User: How can a small helical binder grip a surface where nonpolar patches sit among charged side chains that are costly to strip of water? The target is the Maintenance of Photosystem II under High light 2 C-terminal domain-containing protein from Marchantia polymorpha.

Target sequence: MPRFCLRLVSAAESIQKAVYELSKAGQALDSSDFSTASAVLGCNAWIVDVKAALSTVSKSAEEQNEADSFGTALASLQTAVSAKDTEGSKSAFVASASTLEKWSSLTGFSEQIKGL

Starting minibinder: MDEDEENFKKINIFRMQARIIIYSGDEEKKDKLLDKLKAKKEEIKKSGGSKEVYDKLEEIIKELQ

Predicted starting complex, target first:
């Protein structure tokens, strides 16, 4: 029987990667570096991975609603960065990072990633 | 058992949290984060930890103040 021998990225690894990438984008916005912000927020595997992780881990309707809010906020951030909209980008960053933080608290995942 | 790796992951979390605070202006979260950052900085200093980790913590504290 054929088996898949894949190194799967854990939900914790996906979320930690998203924290790293979001912190890079947030810092880029401080200096209006939309080139760096666009590179982070482009069509990247970390975005697919973190959305999949949140979907897989979420159990309750409240957890899933927060995961959906994260996806919506992240899409708004991508759009604002593409438009070089500084104020909109900062606002969407706050929404993206805050929804991820709240989701981690709701699911108890903050214990696994040490203080998110 | 790479203590620096865990500290860099924590620094990434602190950086994200600091950016939320800077862009939102939440003074209560700012005070709480500053306390956490200063405590972690002292922990690194006492343990003889990486100067790079210490310096990155200082950078975040400076941005919040």

Advisor: It has to cover nonpolar surface while leaving charges solvated or paired. All structures and binding effects discussed here are predictions, not measurements.

User: What does Tyr23Arg do in the binder's first helix?

Advisor: Predicted affinity decreases sharply, so the starting design remains the current lead. Tyr23 lies against target Lys90, Phe93 and Val94 and hydrogen-bonds to the backbone of Gly26 and Asp30. The arginine mutant cannot be placed reliably; a flexible, charged chain probably substitutes poorly for the ring.

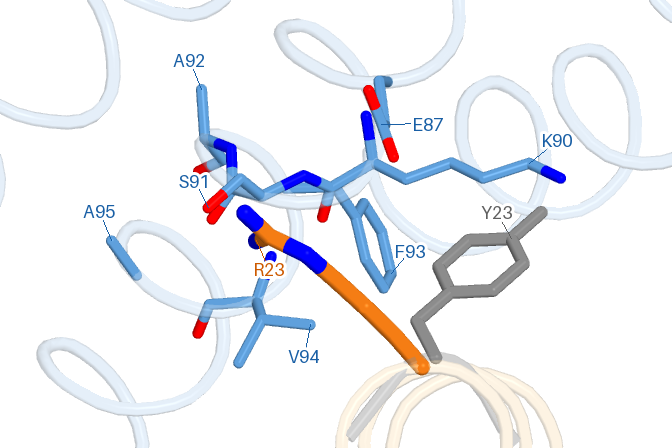
Tyr23Arg overlaid on the earlier pose near target Lys90, Phe93 and Val94, with the old side chain gray, the new orange and target residues blue. Here and below, any dashes link polar atoms that lie close in one sampled model; the description keeps to bonds found in a majority of the models.

User: And Tyr23Phe?

Advisor: This is predicted to be beneficial and becomes the current lead. Both hydrogen bonds disappear, but the ring keeps its packing partners and settles against target Gly26, Leu29 and Asp30. Binder Arg19 also gains contact with target Gln27. The site apparently suits a ring without a polar hydroxyl.

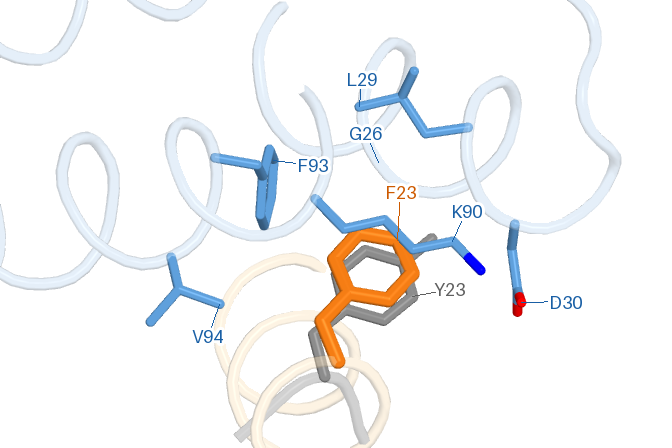
Tyr23Phe among target Gly26, Leu29, Asp30, Lys90, Phe93 and Val94.

User: What about Lys36Met, in the second helix?

Advisor: Predicted affinity decreases, and the edit is dropped. Lysine rests against target Leu116, whereas methionine only grazes it, and binder Lys10 loses contact with target Lys114. The extra hydrophobicity seems to buy no packing.

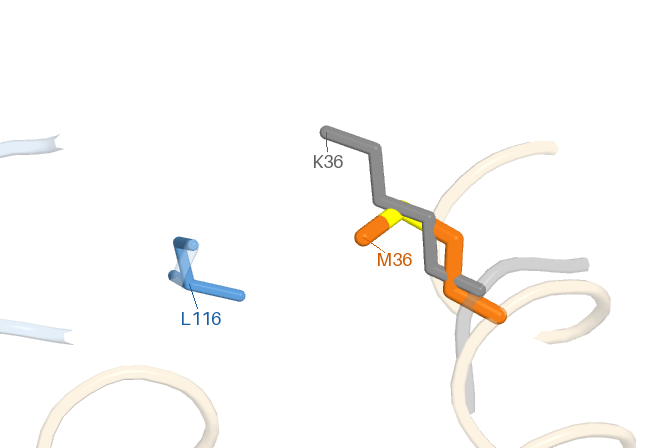
Lys36Met beside target Leu116.

User: How does Phe23Ile + Lys36Met fare?

Advisor: By the model, it is much less likely to bind, so the current lead stands. Ile23 misses target Leu29 and Asp30, and Met36 merely brushes target Lys114. Binder Asn12 loses target Tyr20, while binder Ile13 loses target Val19 and Gly115. Isoleucine may underfill the ring's site, though both edits could contribute.

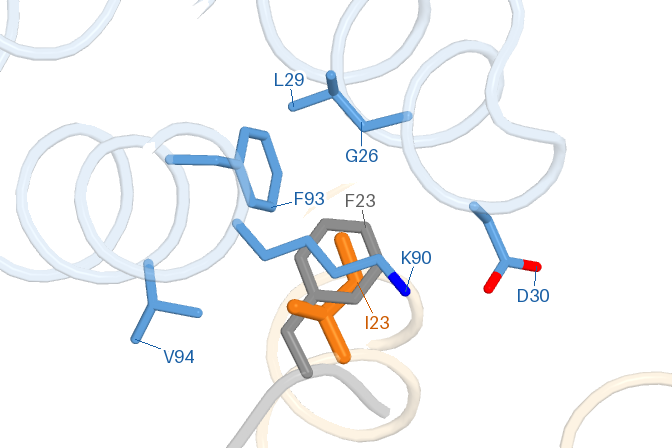
Phe23Ile among target Gly26, Leu29, Asp30, Lys90, Phe93 and Val94.

User: What happens with Gln17Glu + Ser24Val, both in the first helix?

Advisor: The pair is predicted to be strongly deleterious and is discarded. In the current lead, Gln17 hydrogen-bonds to target Glu101 and Ser24 touches target Val94. The mutant has no dependable pose. Repulsion between the glutamates is plausible, but so is crowding by valine.

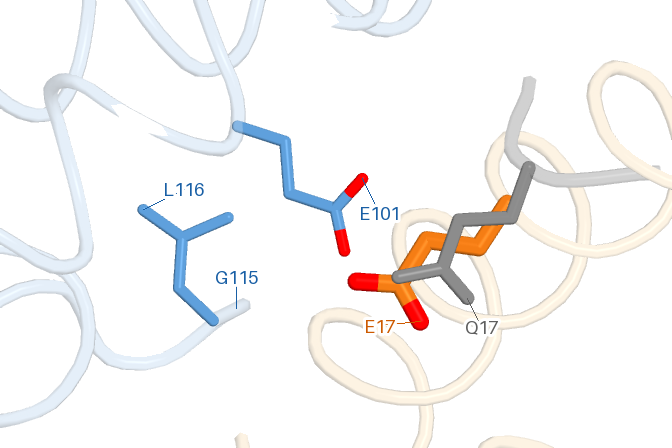
Gln17Glu near target Glu101, Gly115 and Leu116.

User: And Lys9Arg + Lys10Thr, earlier in that helix?

Advisor: Predicted affinity increases, and both edits join the current lead. Arg9 keeps lysine's hydrogen bond and packing with target Gln16, while Thr10 largely gives up contact with target Lys114. Binder Gln17 gains a hydrogen bond to the target's Gly115 backbone, and binder Arg19 gains packing against target Asp30. The helix may sit better overall, but neither edit can be credited alone.

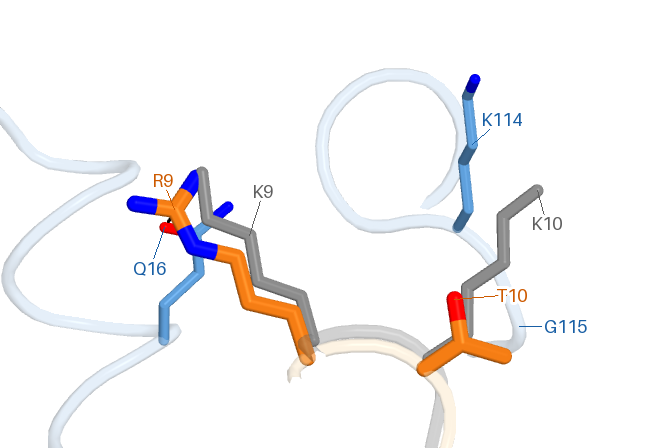
Lys9Arg + Lys10Thr with target Gln16, Lys114 and Gly115.

User: What does Asn12Val + Ile20Tyr do along the same helix?

Advisor: Predicted affinity decreases steeply, so neither edit is kept. Val12 touches target Tyr20 as asparagine does. Tyr20 of the binder extends beyond isoleucine's partner, target Ala97, to Val94 and Ser98. Binder Lys29 gains a salt bridge to target Glu101, but binder Arg9 and Gln17 lose their hydrogen bonds to target Gln16 and Glu101, and binder Phe23 loses target Val94. The bulky ring may displace its neighbours, although the valine's effect is not isolated.

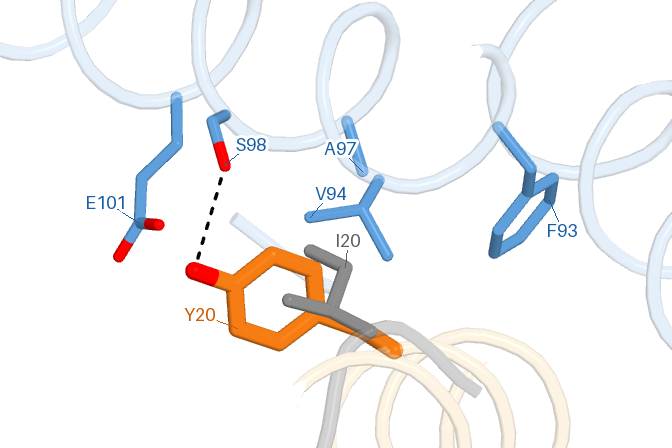
Ile20Tyr against target Phe93, Val94, Ala97, Ser98 and Glu101.

User: How about Phe23Leu?

Advisor: It is predicted to be highly deleterious, and phenylalanine stays. Of the ring's target partners, leucine retains only Lys90 and Phe93. The binder's Met16 backbone gains a hydrogen bond to target Ser23, but binder Ile13 and Arg19 lose packing with target Val19 and Asp30, and binder Gln17 loses its bond to target Gly115. Hydrophobicity alone seems insufficient without the ring's breadth.

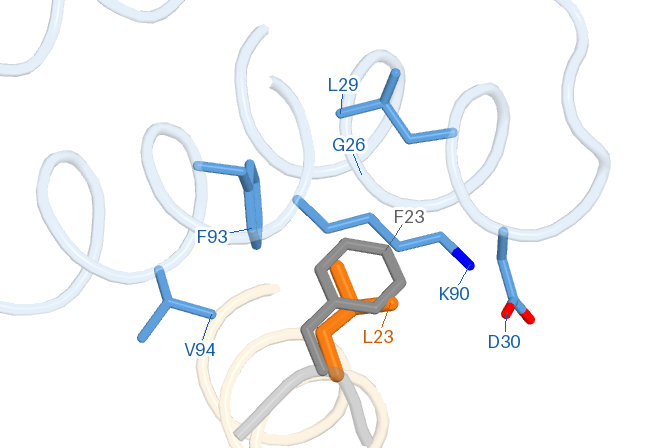
Phe23Leu among target Gly26, Leu29, Asp30, Lys90, Phe93 and Val94.

User: What comes of Ile13Gly + Arg19Tyr, also in the first helix?

Advisor: This mutant is more likely to bind, by the model, and becomes the current lead. Tyr19 keeps arginine's packing against target Gly26, Gln27, Asp30 and Phe93, without the Asp30 salt bridge. Where Ile13 presses on target Val19, Gly115 and Leu116, glycine only skims the surface. Binder Arg9, Phe14 and Arg15 gain contacts with target Lys114, Gly115 and Ser23 respectively, while hydrogen bonds to target Gln16 and Glu101 disappear. Glycine usually destabilizes helices, but here it might allow a closer approach, or tyrosine might supply the benefit.

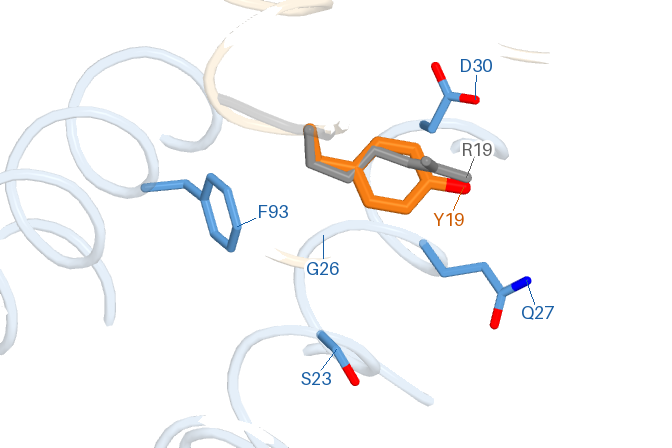
Arg19Tyr near target Ser23, Gly26, Gln27, Asp30 and Phe93.

User: And Ile20Ala + Glu59Gln?

Advisor: The pair is predicted to be neutral, leaving the current lead in place. Ala20 touches target Phe93 instead of Ala97, and third-helix position 59 only grazes target Gln27 either way. Binder Gln17 gains packing with target Glu101, while binder Met16 loses target Val19.

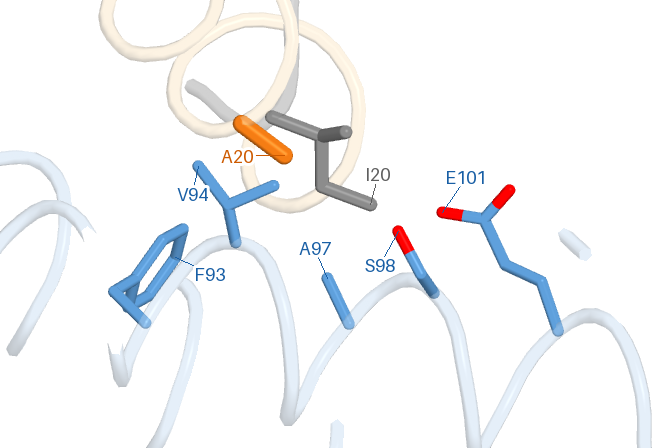
Ile20Ala near target Phe93, Val94, Ala97, Ser98 and Glu101.

User: What does Ile20Ala do alone?

Advisor: Predicted affinity is essentially unchanged, and isoleucine stays. Contact again shifts from target Ala97 to Phe93, suggesting that isoleucine's bulk is dispensable.

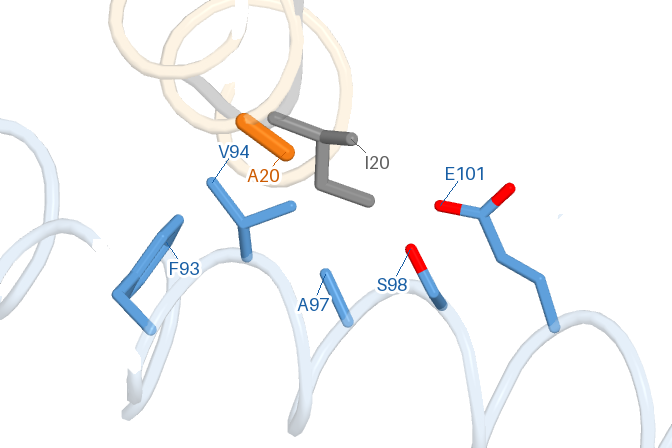
Ile20Ala with target Phe93, Ala97 and their neighbours.

User: What about Glu6Asn + Ile20Ala?

Advisor: By the model, it is about as likely to bind, and it is not adopted. Asn6, in the first helix, keeps contact with target Lys114 but loses the salt bridge, which may therefore be worth little. Ala20 shifts as before, binder Gln17 gains target Glu101, and binder Met16 loses target Val19.

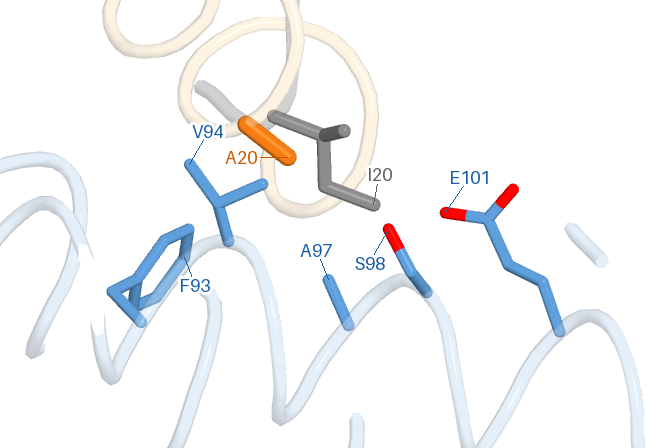
Ile20Ala beside target Phe93, Val94 and Ala97.

User: And Glu3Gln + Ile20Ala?

Advisor: Predicted affinity holds about level, so the current lead remains. Neither residue at position 3, early in the first helix, touches the target steadily. Ala20 meets target Phe93, with the same gain at binder Gln17 and loss at Met16.

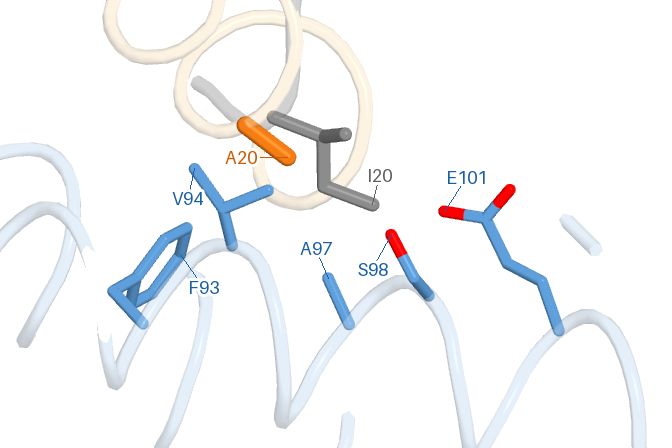
Ile20Ala facing target Phe93, Ala97 and Glu101.

User: How does Ile20Ala + Lys36Arg fare?

Advisor: It is predicted to be neutral and is not carried forward. Lys36 has no steady contact in the current lead, whereas arginine hydrogen-bonds to the target's Leu116 backbone. Ala20 again meets target Phe93, and binder Phe23 loses target Val94. The new bond may do little more than replace one with water.

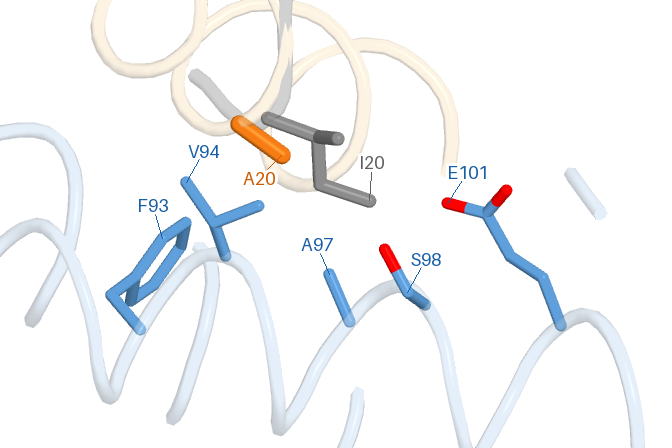
Ile20Ala alongside target Phe93, Val94 and Ala97.

User: What about Met1Gln + Ile20Ala?

Advisor: Predicted affinity hardly moves, and the current lead stands. Position 1, in the terminal loop, makes no lasting target contact with either residue. Ala20 switches to target Phe93, binder Gln17 gains target Glu101, and binder Phe23 loses target Val94.

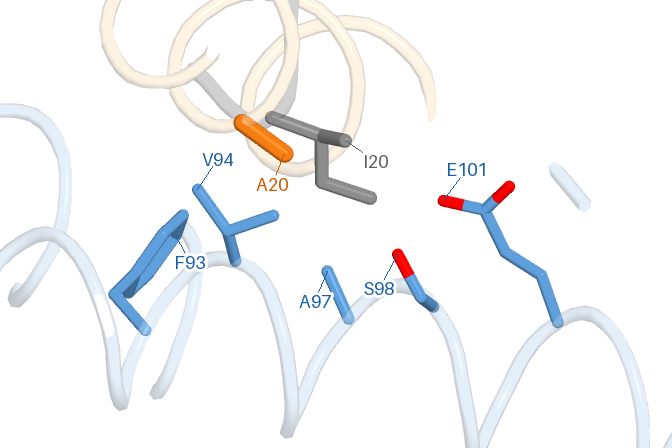
Ile20Ala with target Phe93, Val94, Ala97 and Glu101.

User: And Val53Ala + Glu63Lys, in the third helix?

Advisor: Together they are predicted to be neutral, and neither is kept. Position 53 has no steady target contact before or after. Lys63 replaces a like-charge approach to target Asp30 with a salt bridge, binder Arg15 gains a hydrogen bond to target Gln27, and binder Gln17 gains packing with target Glu101. These favorable-looking contacts do not explain the outcome.

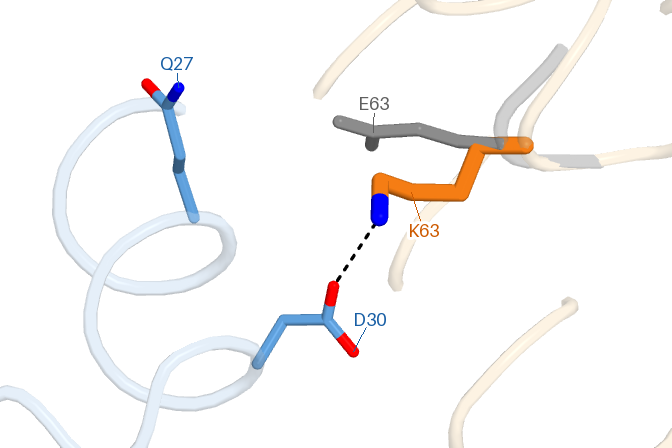
Glu63Lys near target Gln27 and Asp30.

User: Which design is best overall?

Advisor: The mutant carrying Lys9Arg + Lys10Thr + Ile13Gly + Arg19Tyr + Tyr23Phe. By the model, it is far more likely to bind than the starting design, and its interface is confidently predicted.

Final sequence: MDEDEENFRTINGFRMQAYIIIFSGDEEKKDKLLDKLKAKKEEIKKSGGSKEVYDKLEEIIKELQ

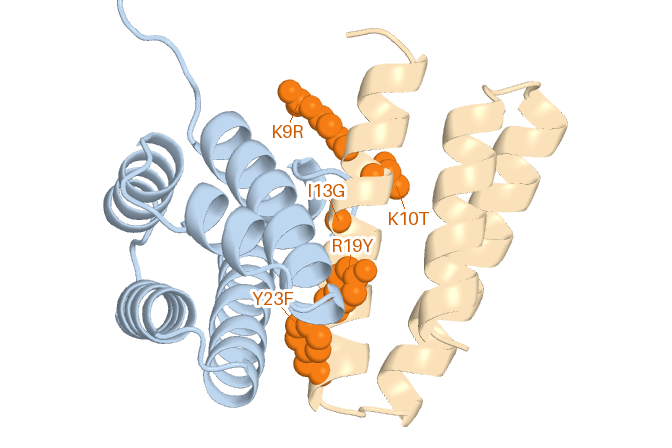
The final complex, with the target pale blue, the binder pale orange and side chains that differ from the start as orange spheres.

User: What does this target want from a binder?

Advisor: The predictions favor an interface carried by the binder's first helix. The clearest preference is phenylalanine at position 23, spanning target Gly26, Leu29, Asp30, Lys90, Phe93 and Val94. Beside it, binder Tyr19 covers target Gly26, Gln27, Asp30 and Phe93, and is favored jointly with binder Gly13, as Arg9 is with Thr10. Binder Met16, never varied, supplies nonpolar packing against target Val19, Leu22 and Ala97, while the neutral amide of binder Gln17 reaches the target's Gly115 backbone. Binder position 20 accepts isoleucine or alanine.

The predictions disfavor arginine or leucine at binder position 23 and methionine at 36. Isoleucine at 23, glutamate at 17 and tyrosine at 20 are suspect, though seen only in paired edits. Overall, they favor a close fit along this helix over additional peripheral salt bridges.